The target is 5-formyltetrahydrofolate cyclo-ligase from Hoylesella shahii.

Target sequence: MKQENKETTAVDVQPYIDALMHTFSPAATPEETTHFFTTAEVMAGMQQINPSLAVSAEQVAHALARAGFRLCNRPGSQGISFRWMFREKAPRGQDVRTK

Starting nanobody, numbered sequentially along the chain: QVQLVESGGGLVQAGGSLRLSCTASGRTSRIVISAWFRQAPGKEREFLATVIHPGDSTYYMDSVKGRFTISRDKGKNTVYLQMDSLKPEDTAVYYCTASESFINDDFYWGQGTQVTVSS

Structure prediction before any mutation:
Amino acid sequence: MKQENKETTAVDVQPYIDALMHTFSPAATPEETTHFFTTAEVMAGMQQINPSLAVSAEQVAHALARAGFRLCNRPGSQGISFRWMFREKAPRGQDVRTK
Amino acid sequence: QVQLVESGGGLVQAGGSLRLSCTASGRTSRIVISAWFRQAPGKEREFLATVIHPGDSTYYMDSVKGRFTISRDKGKNTVYLQMDSLKPEDTAVYYCTASESFINDDFYWGQGTQVTVSS
């Protein structure tokens, strides 16, 4: 496979963002958030889908932000503990269990 | 390798406004996250807002949303916190922070700037 294209050597992360958004939507606040993921955790999740995936943290962060996810400090932390705010969607076709 | 210098703190009357600046120097091209925290005497440090440098996406905690605005000037390596409708409860030392990585080992903190809001 030849890789001489300038920008086209960058991996397209959008399919993996789309896959995440089948299960999660962007949370607007820490109170709505069901999962606080680091950028590394999101990357690891993509790599479980495709172990050969070569992405940078910057690519993943930019794609998350474009999709509407927001980076917040983990609630209760006094130090730096930045996390993306994810809200798990209700299971399709089943009873909605909320807390 | 990166130094952060805050400025713009001081004494202000309740209802007033103040703009804090955080200027980065050194090897600043790798900074990808900037944020503001504050700490009042006897209280835990409080996260206020982030901006990520790719795309300038922002987030604000509810305690300051609508009153505070984080922004950046790409050309000057400067991040701002515009603080409006200030309350005595906003009295604190304000810190800017920066990270060179979304994966997180490269945090920098400023020395802090005092903001005092009198009634």

All structures and binding effects described here are computed predictions, and none has been measured in a laboratory.

## Round 1: V32I

Q: The binder's Val32, in CDR1, has no steady contact with the target. What happens when V32I adds one carbon?

A: The variant comes out far behind the starting design in the prediction and has no reliable placement on the target. The contacts do not explain so large an effect. The starting design remains the incumbent, the best design so far.

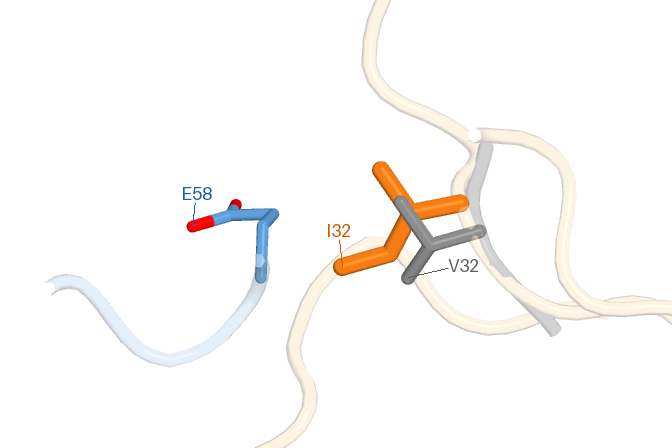
V32I is shown near target Glu58, with the old side chain in gray, the new one in orange and the target in blue. Each close-up shows one of several predicted models, with close polar atoms joined by dashes; the text goes by what most predictions agree on, which may be fewer bonds.

## Round 2: S57M

Q: Ser57, in the binder's CDR2, forms a hydrogen bond with target Arg70. How does S57M fare?

A: It is expected to reduce affinity sharply, and the incumbent stays. No dependable binding arrangement emerges. Methionine is longer and has no hydroxyl, so it may fit poorly where a small polar residue meets the arginine.

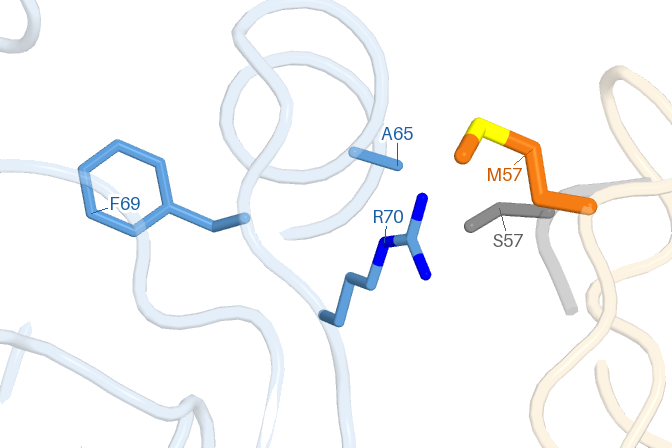
S57M is shown with target Ala65, Phe69 and Arg70.

## Round 3: F102L

Q: The binder's Phe102, in CDR3, rests against target Thr39, Ala57, Glu58 and Ala61, all in helices. What does F102L do?

A: It gives a much poorer predicted binder, whose position on the target is uncertain. Leucine is still hydrophobic, but it probably cannot cover this helical surface as a broad, flat ring does.

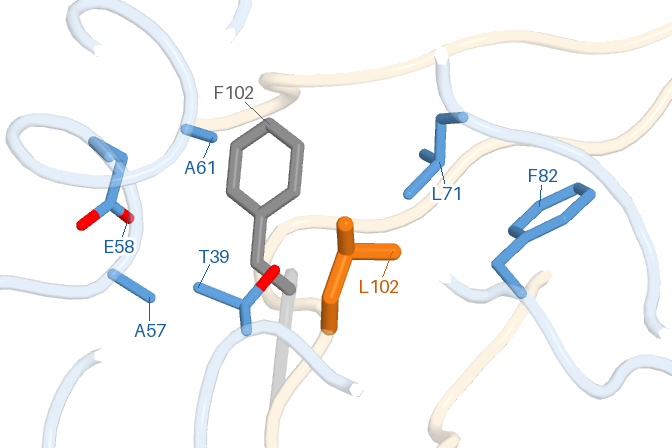
F102L is shown among target Thr39, Ala57, Glu58, Ala61, Leu71 and Phe82.

## Round 4: S57T

Q: S57T adds a methyl group to the binder serine that hydrogen-bonds to target Arg70. How does it compare with the incumbent?

A: The change is predicted to be very harmful, leaving no well-defined complex. Threonine retains a hydroxyl, so that group alone is not enough. Both threonine and methionine are larger than serine, which suggests that space or loop shape limits this position.

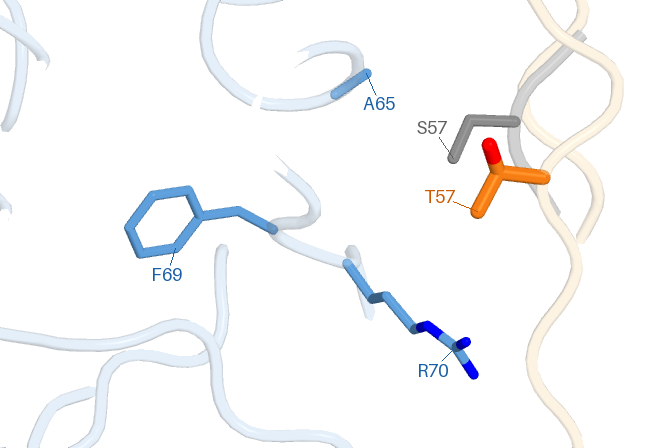
S57T appears beside target Ala65, Phe69 and Arg70.

## Round 5: V32T

Q: V32T gives binder Val32, which has no consistent target partner, a polar replacement of similar shape. What follows?

A: A large loss of affinity is expected, and the binder cannot be placed with confidence. Contacts again offer no explanation. Since isoleucine also loses, valine may help shape CDR1 from within the nanobody.

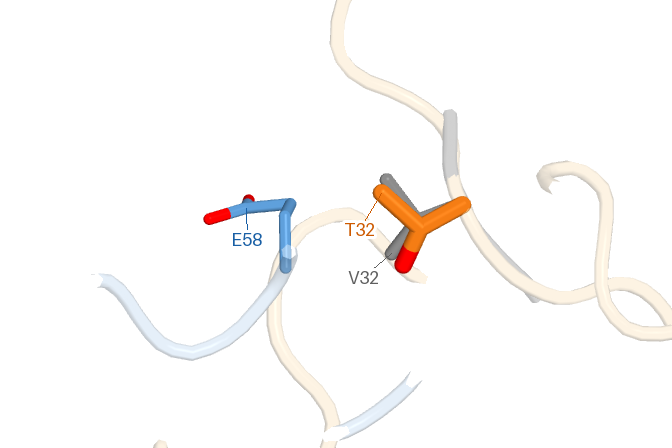
V32T is shown near target Glu58, with the variant laid onto the incumbent's pose.

## Round 6: I52M

Q: Ile52, in the binder's CDR2, lies against Leu71 and Trp84 on the target's strands. What is the effect of I52M?

A: The variant falls far behind in the prediction, with no trustworthy docking position. Both side chains are nonpolar, but branched isoleucine may present a firmer surface to these hydrophobic residues than flexible methionine can.

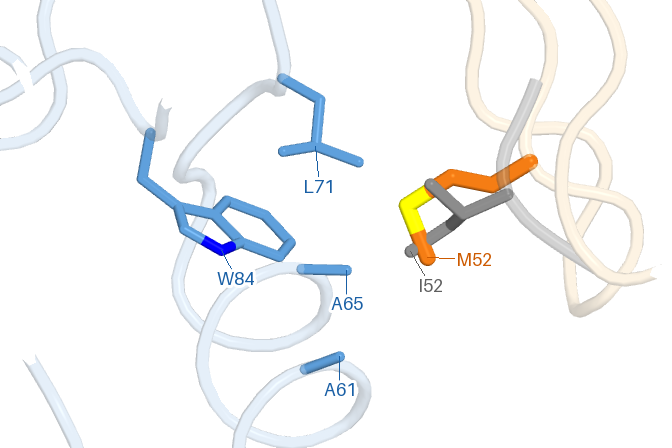
I52M is shown with target Ala61, Ala65, Leu71 and Trp84.

## Round 7: F102N

Q: F102N puts a small amide in place of the binder ring that covers target Thr39, Ala57, Glu58 and Ala61. How does the design respond?

A: It becomes a far poorer predicted binder, so the starting design is still the incumbent. No convincing complex forms in the model. Asparagine, like leucine, lacks the ring, and its polarity probably suits the target's alanine methyl groups poorly.

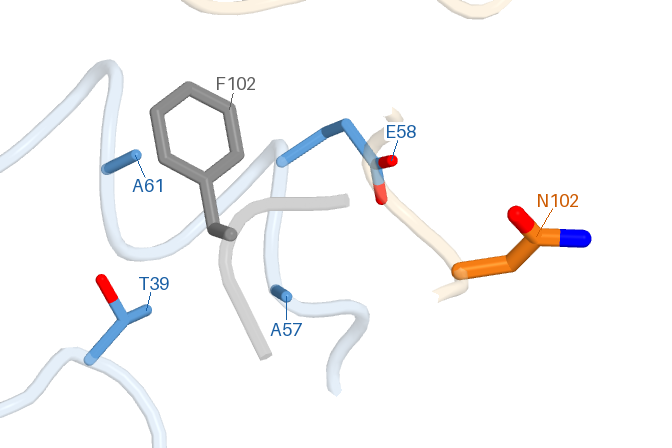
F102N is laid onto the incumbent's pose beside target Thr39, Ala57, Glu58 and Ala61.

## Round 8: T58D

Q: The binder's Thr58, in CDR2, only grazes target Arg70. What comes of T58D?

A: The variant comes out ahead in the prediction and becomes the incumbent, so later rounds carry T58D. Asp58 forms a hydrogen bond to target Arg70 through its backbone. Its negative charge may also suit the arginine's surroundings, or it may adjust the local backbone, but no salt bridge is seen.

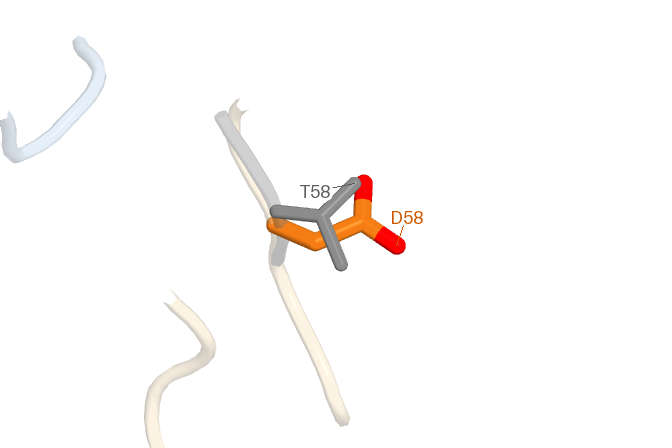
T58D is shown with no target residue close enough to be drawn.

## Round 9: F107R

Q: In the incumbent, CDR3 residue Phe107 sits against Ile80 in a target loop. What does F107R bring?

A: It is predicted to be strongly harmful and is dropped. The binder adopts a different pose, in which Arg107 merely brushes target Gln48. A charged side chain is probably a poor substitute for the ring against nonpolar Ile80.

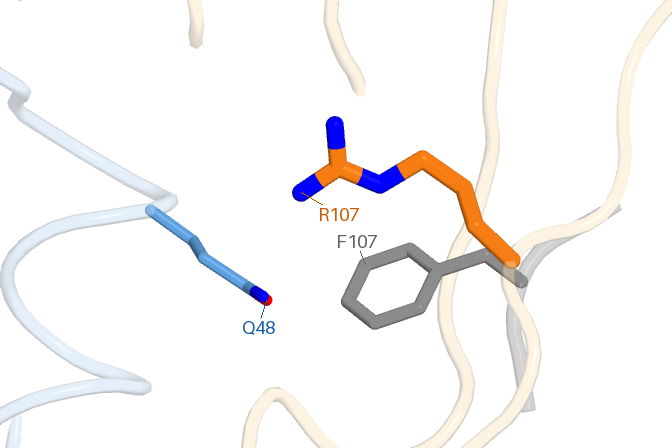
F107R is shown near target Gln48, with the old binder laid onto the new pose.

## Round 10: I52T

Q: I52T places a smaller, polar residue where the binder's Ile52 meets target Leu71 and Trp84. What is the result?

A: Predicted binding is much poorer. The pose shifts, Thr52 finds no stable partner, and binder Met61 loses its contact with target Pro30. Taken with I52M, this suggests that the site needs isoleucine's combination of shape and nonpolar bulk.

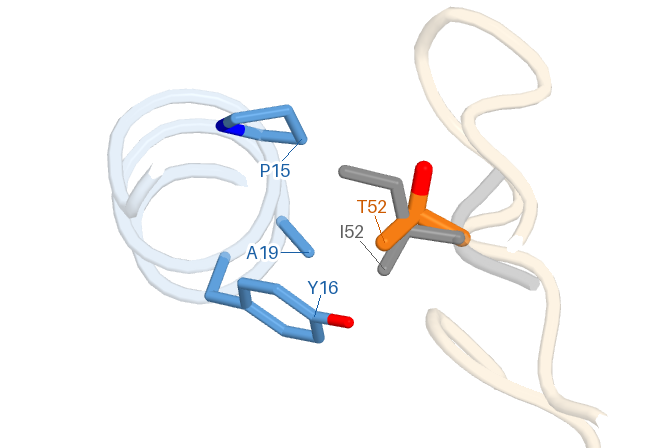
I52T is shown near target Pro15, Tyr16 and Ala19, with the old binder laid onto the new pose.

## Round 11: I103L

Q: The incumbent's Ile103, in CDR3, touches target Thr39 and Ala40. How does I103L, which moves the side chain's branch point, turn out?

A: It is expected to enhance affinity, and the incumbent now carries T58D+I103L. Leu103 lies against target Ala40 and Ala57, while neighbouring binder Asn104 gains a contact with target Ser81. Leucine's shape may fit better between the helical alanines and let the adjoining part of CDR3 settle against the target.

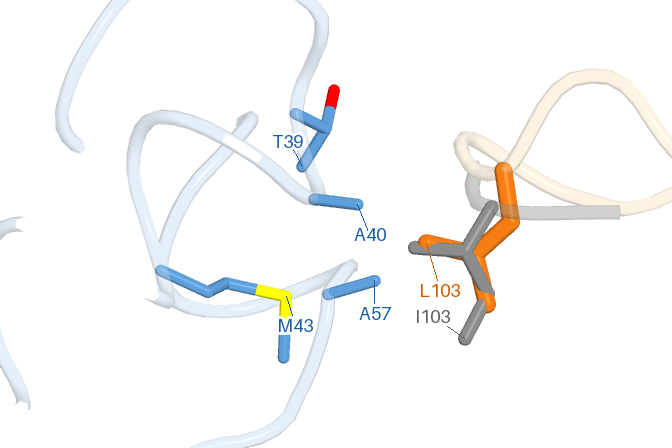
I103L is shown with target Thr39, Ala40, Met43 and Ala57.

## Round 12: F102I

Q: Binder Phe102 now has a backbone hydrogen bond to target Thr39, besides touching Thr39, Ala57, Glu58 and Ala61. What happens with F102I?

A: The variant trails the incumbent by a wide margin in the prediction. Ile102 keeps the hydrogen bond and most neighbours, exchanging target Glu58 for Leu71. Binder Val32, Phe37 and Leu103 gain contacts with target Glu58, Phe82 and Thr39, respectively. However, binder Ile33 loses target Leu71, and binder Ser57 loses its bond to target Arg70. As with leucine and asparagine, the missing ring is the likely cause, perhaps because it helps seat the rest of the interface.

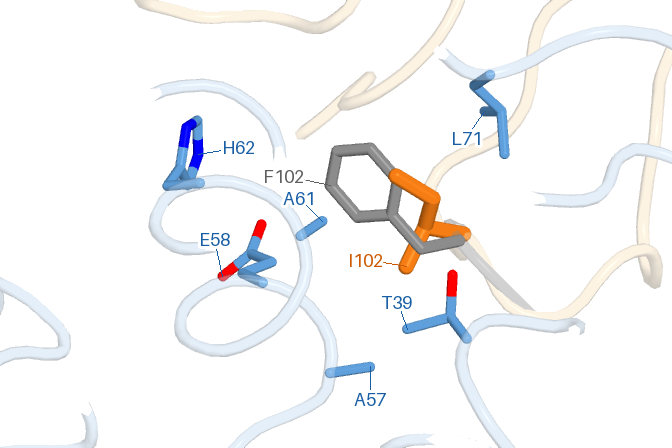
F102I appears among target Thr39, Ala57, Glu58, Ala61, His62 and Leu71.

## Round 13: N104R

Q: Asn104, in the binder's CDR3, contacts target Ser81 and Phe82 and hydrogen-bonds to the Phe82 backbone. How does N104R perform?

A: It is expected to reduce affinity greatly, and no reliable pose remains. A short amide can pair with backbone at close range, whereas long, charged arginine probably cannot reproduce that geometry.

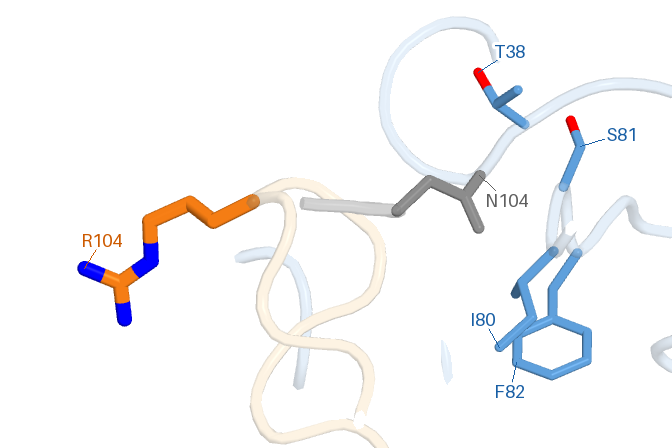
N104R is laid onto the incumbent's pose beside target Thr38, Ile80, Ser81 and Phe82.

## Round 14: I33W

Q: The binder's Ile33, in CDR1, nestles against target Leu71 and Phe82. What does the larger side chain of I33W do?

A: It makes a far poorer predicted binder, with no clear placement on the target. Binder Ala35 and Thr50 already meet target Phe82 in the incumbent, so an indole ring may overcrowd this patch.

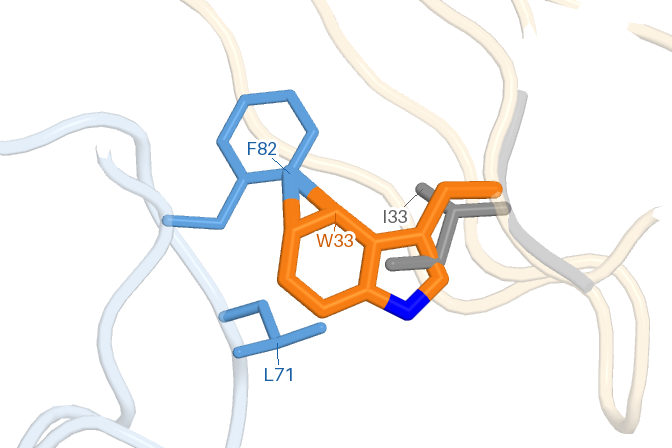
I33W is shown with target Leu71 and Phe82.

## Round 15: H53Q

Q: His53, in the binder's CDR2, makes only glancing contact with target His62. Where does H53Q leave the design?

A: It lands far behind in the prediction, and its binding arrangement is unresolved. So faint a contact does not account for the loss, although histidine may support the shape of CDR2.

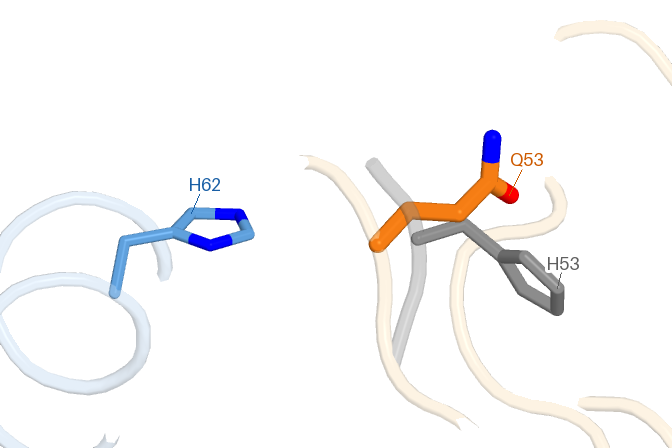
H53Q is laid onto the incumbent's pose near target His62.

## Round 16: F107W

Q: F107W enlarges the binder's aromatic side chain that rests on target Ile80. How does it compare with the incumbent?

A: The change is predicted to be very harmful and is not kept. Trp107 touches target Ile80 and Phe82, and binder Asn104 also reaches Ile80. Yet binder Ile33 loses target Leu71 and Phe82, and binder Ala35 loses Phe82. The larger ring seems to displace CDR1 from this patch. Together with F107R, this suggests that both size and nonpolar character matter here.

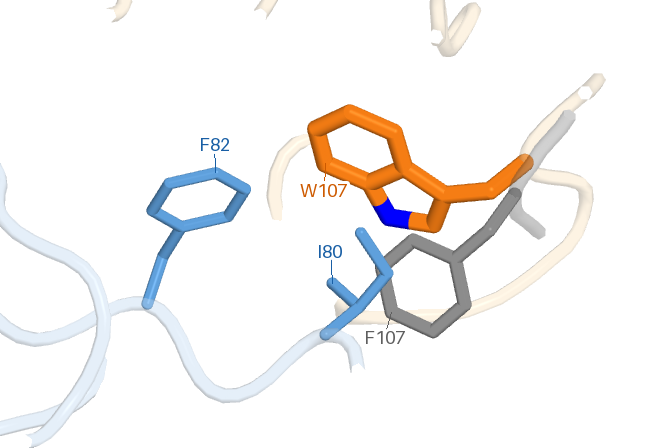
F107W is shown with target Ile80 and Phe82.

## What the target wants from a binder

The best design carries T58D+I103L. It is a far better predicted binder than the starting nanobody, and its interface is modelled with confidence.

Final sequence: QVQLVESGGGLVQAGGSLRLSCTASGRTSRIVISAWFRQAPGKEREFLATVIHPGDSDYYMDSVKGRFTISRDKGKNTVYLQMDSLKPEDTAVYYCTASESFLNDDFYWGQGTQVTVSS

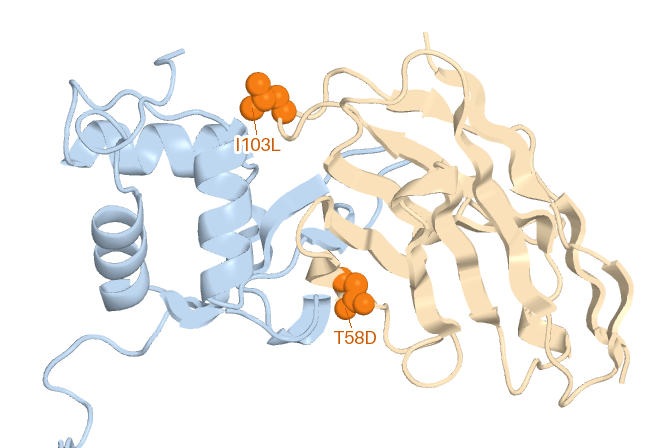
The whole final complex shows the target in pale blue and the binder in pale orange, with the T58D+I103L side chains as orange spheres.

The predictions favor closely fitted hydrophobic side chains over target Leu71, Ile80, Phe82 and Trp84. The binder supplies these through isoleucine at 33 and 52 and phenylalanine at 107, supported by Ala35 and the framework's Phe37 and Trp109, which remain untested. Against the target's helices, the preferred pair is an aromatic Phe102 followed by Leu103.

At the polar contacts, the predictions favor short side chains. Binder Ser57 and the backbone of Asp58 hydrogen-bond to target Arg70, while binder Thr50 and Asn104 bond to the backbones of target Leu71 and Phe82, respectively.

The predictions argue against removing the ring at binder position 102, adding bulk at 33, 57 or 107, putting arginine at 104 or 107, and trading Ile52 for a flexible or polar residue. They also favor keeping Val32 and His53, despite how little these touch the target. Even a conservative change can be costly in the model, and new contacts appear to help only when the established ones around target Arg70, Leu71 and Phe82 survive.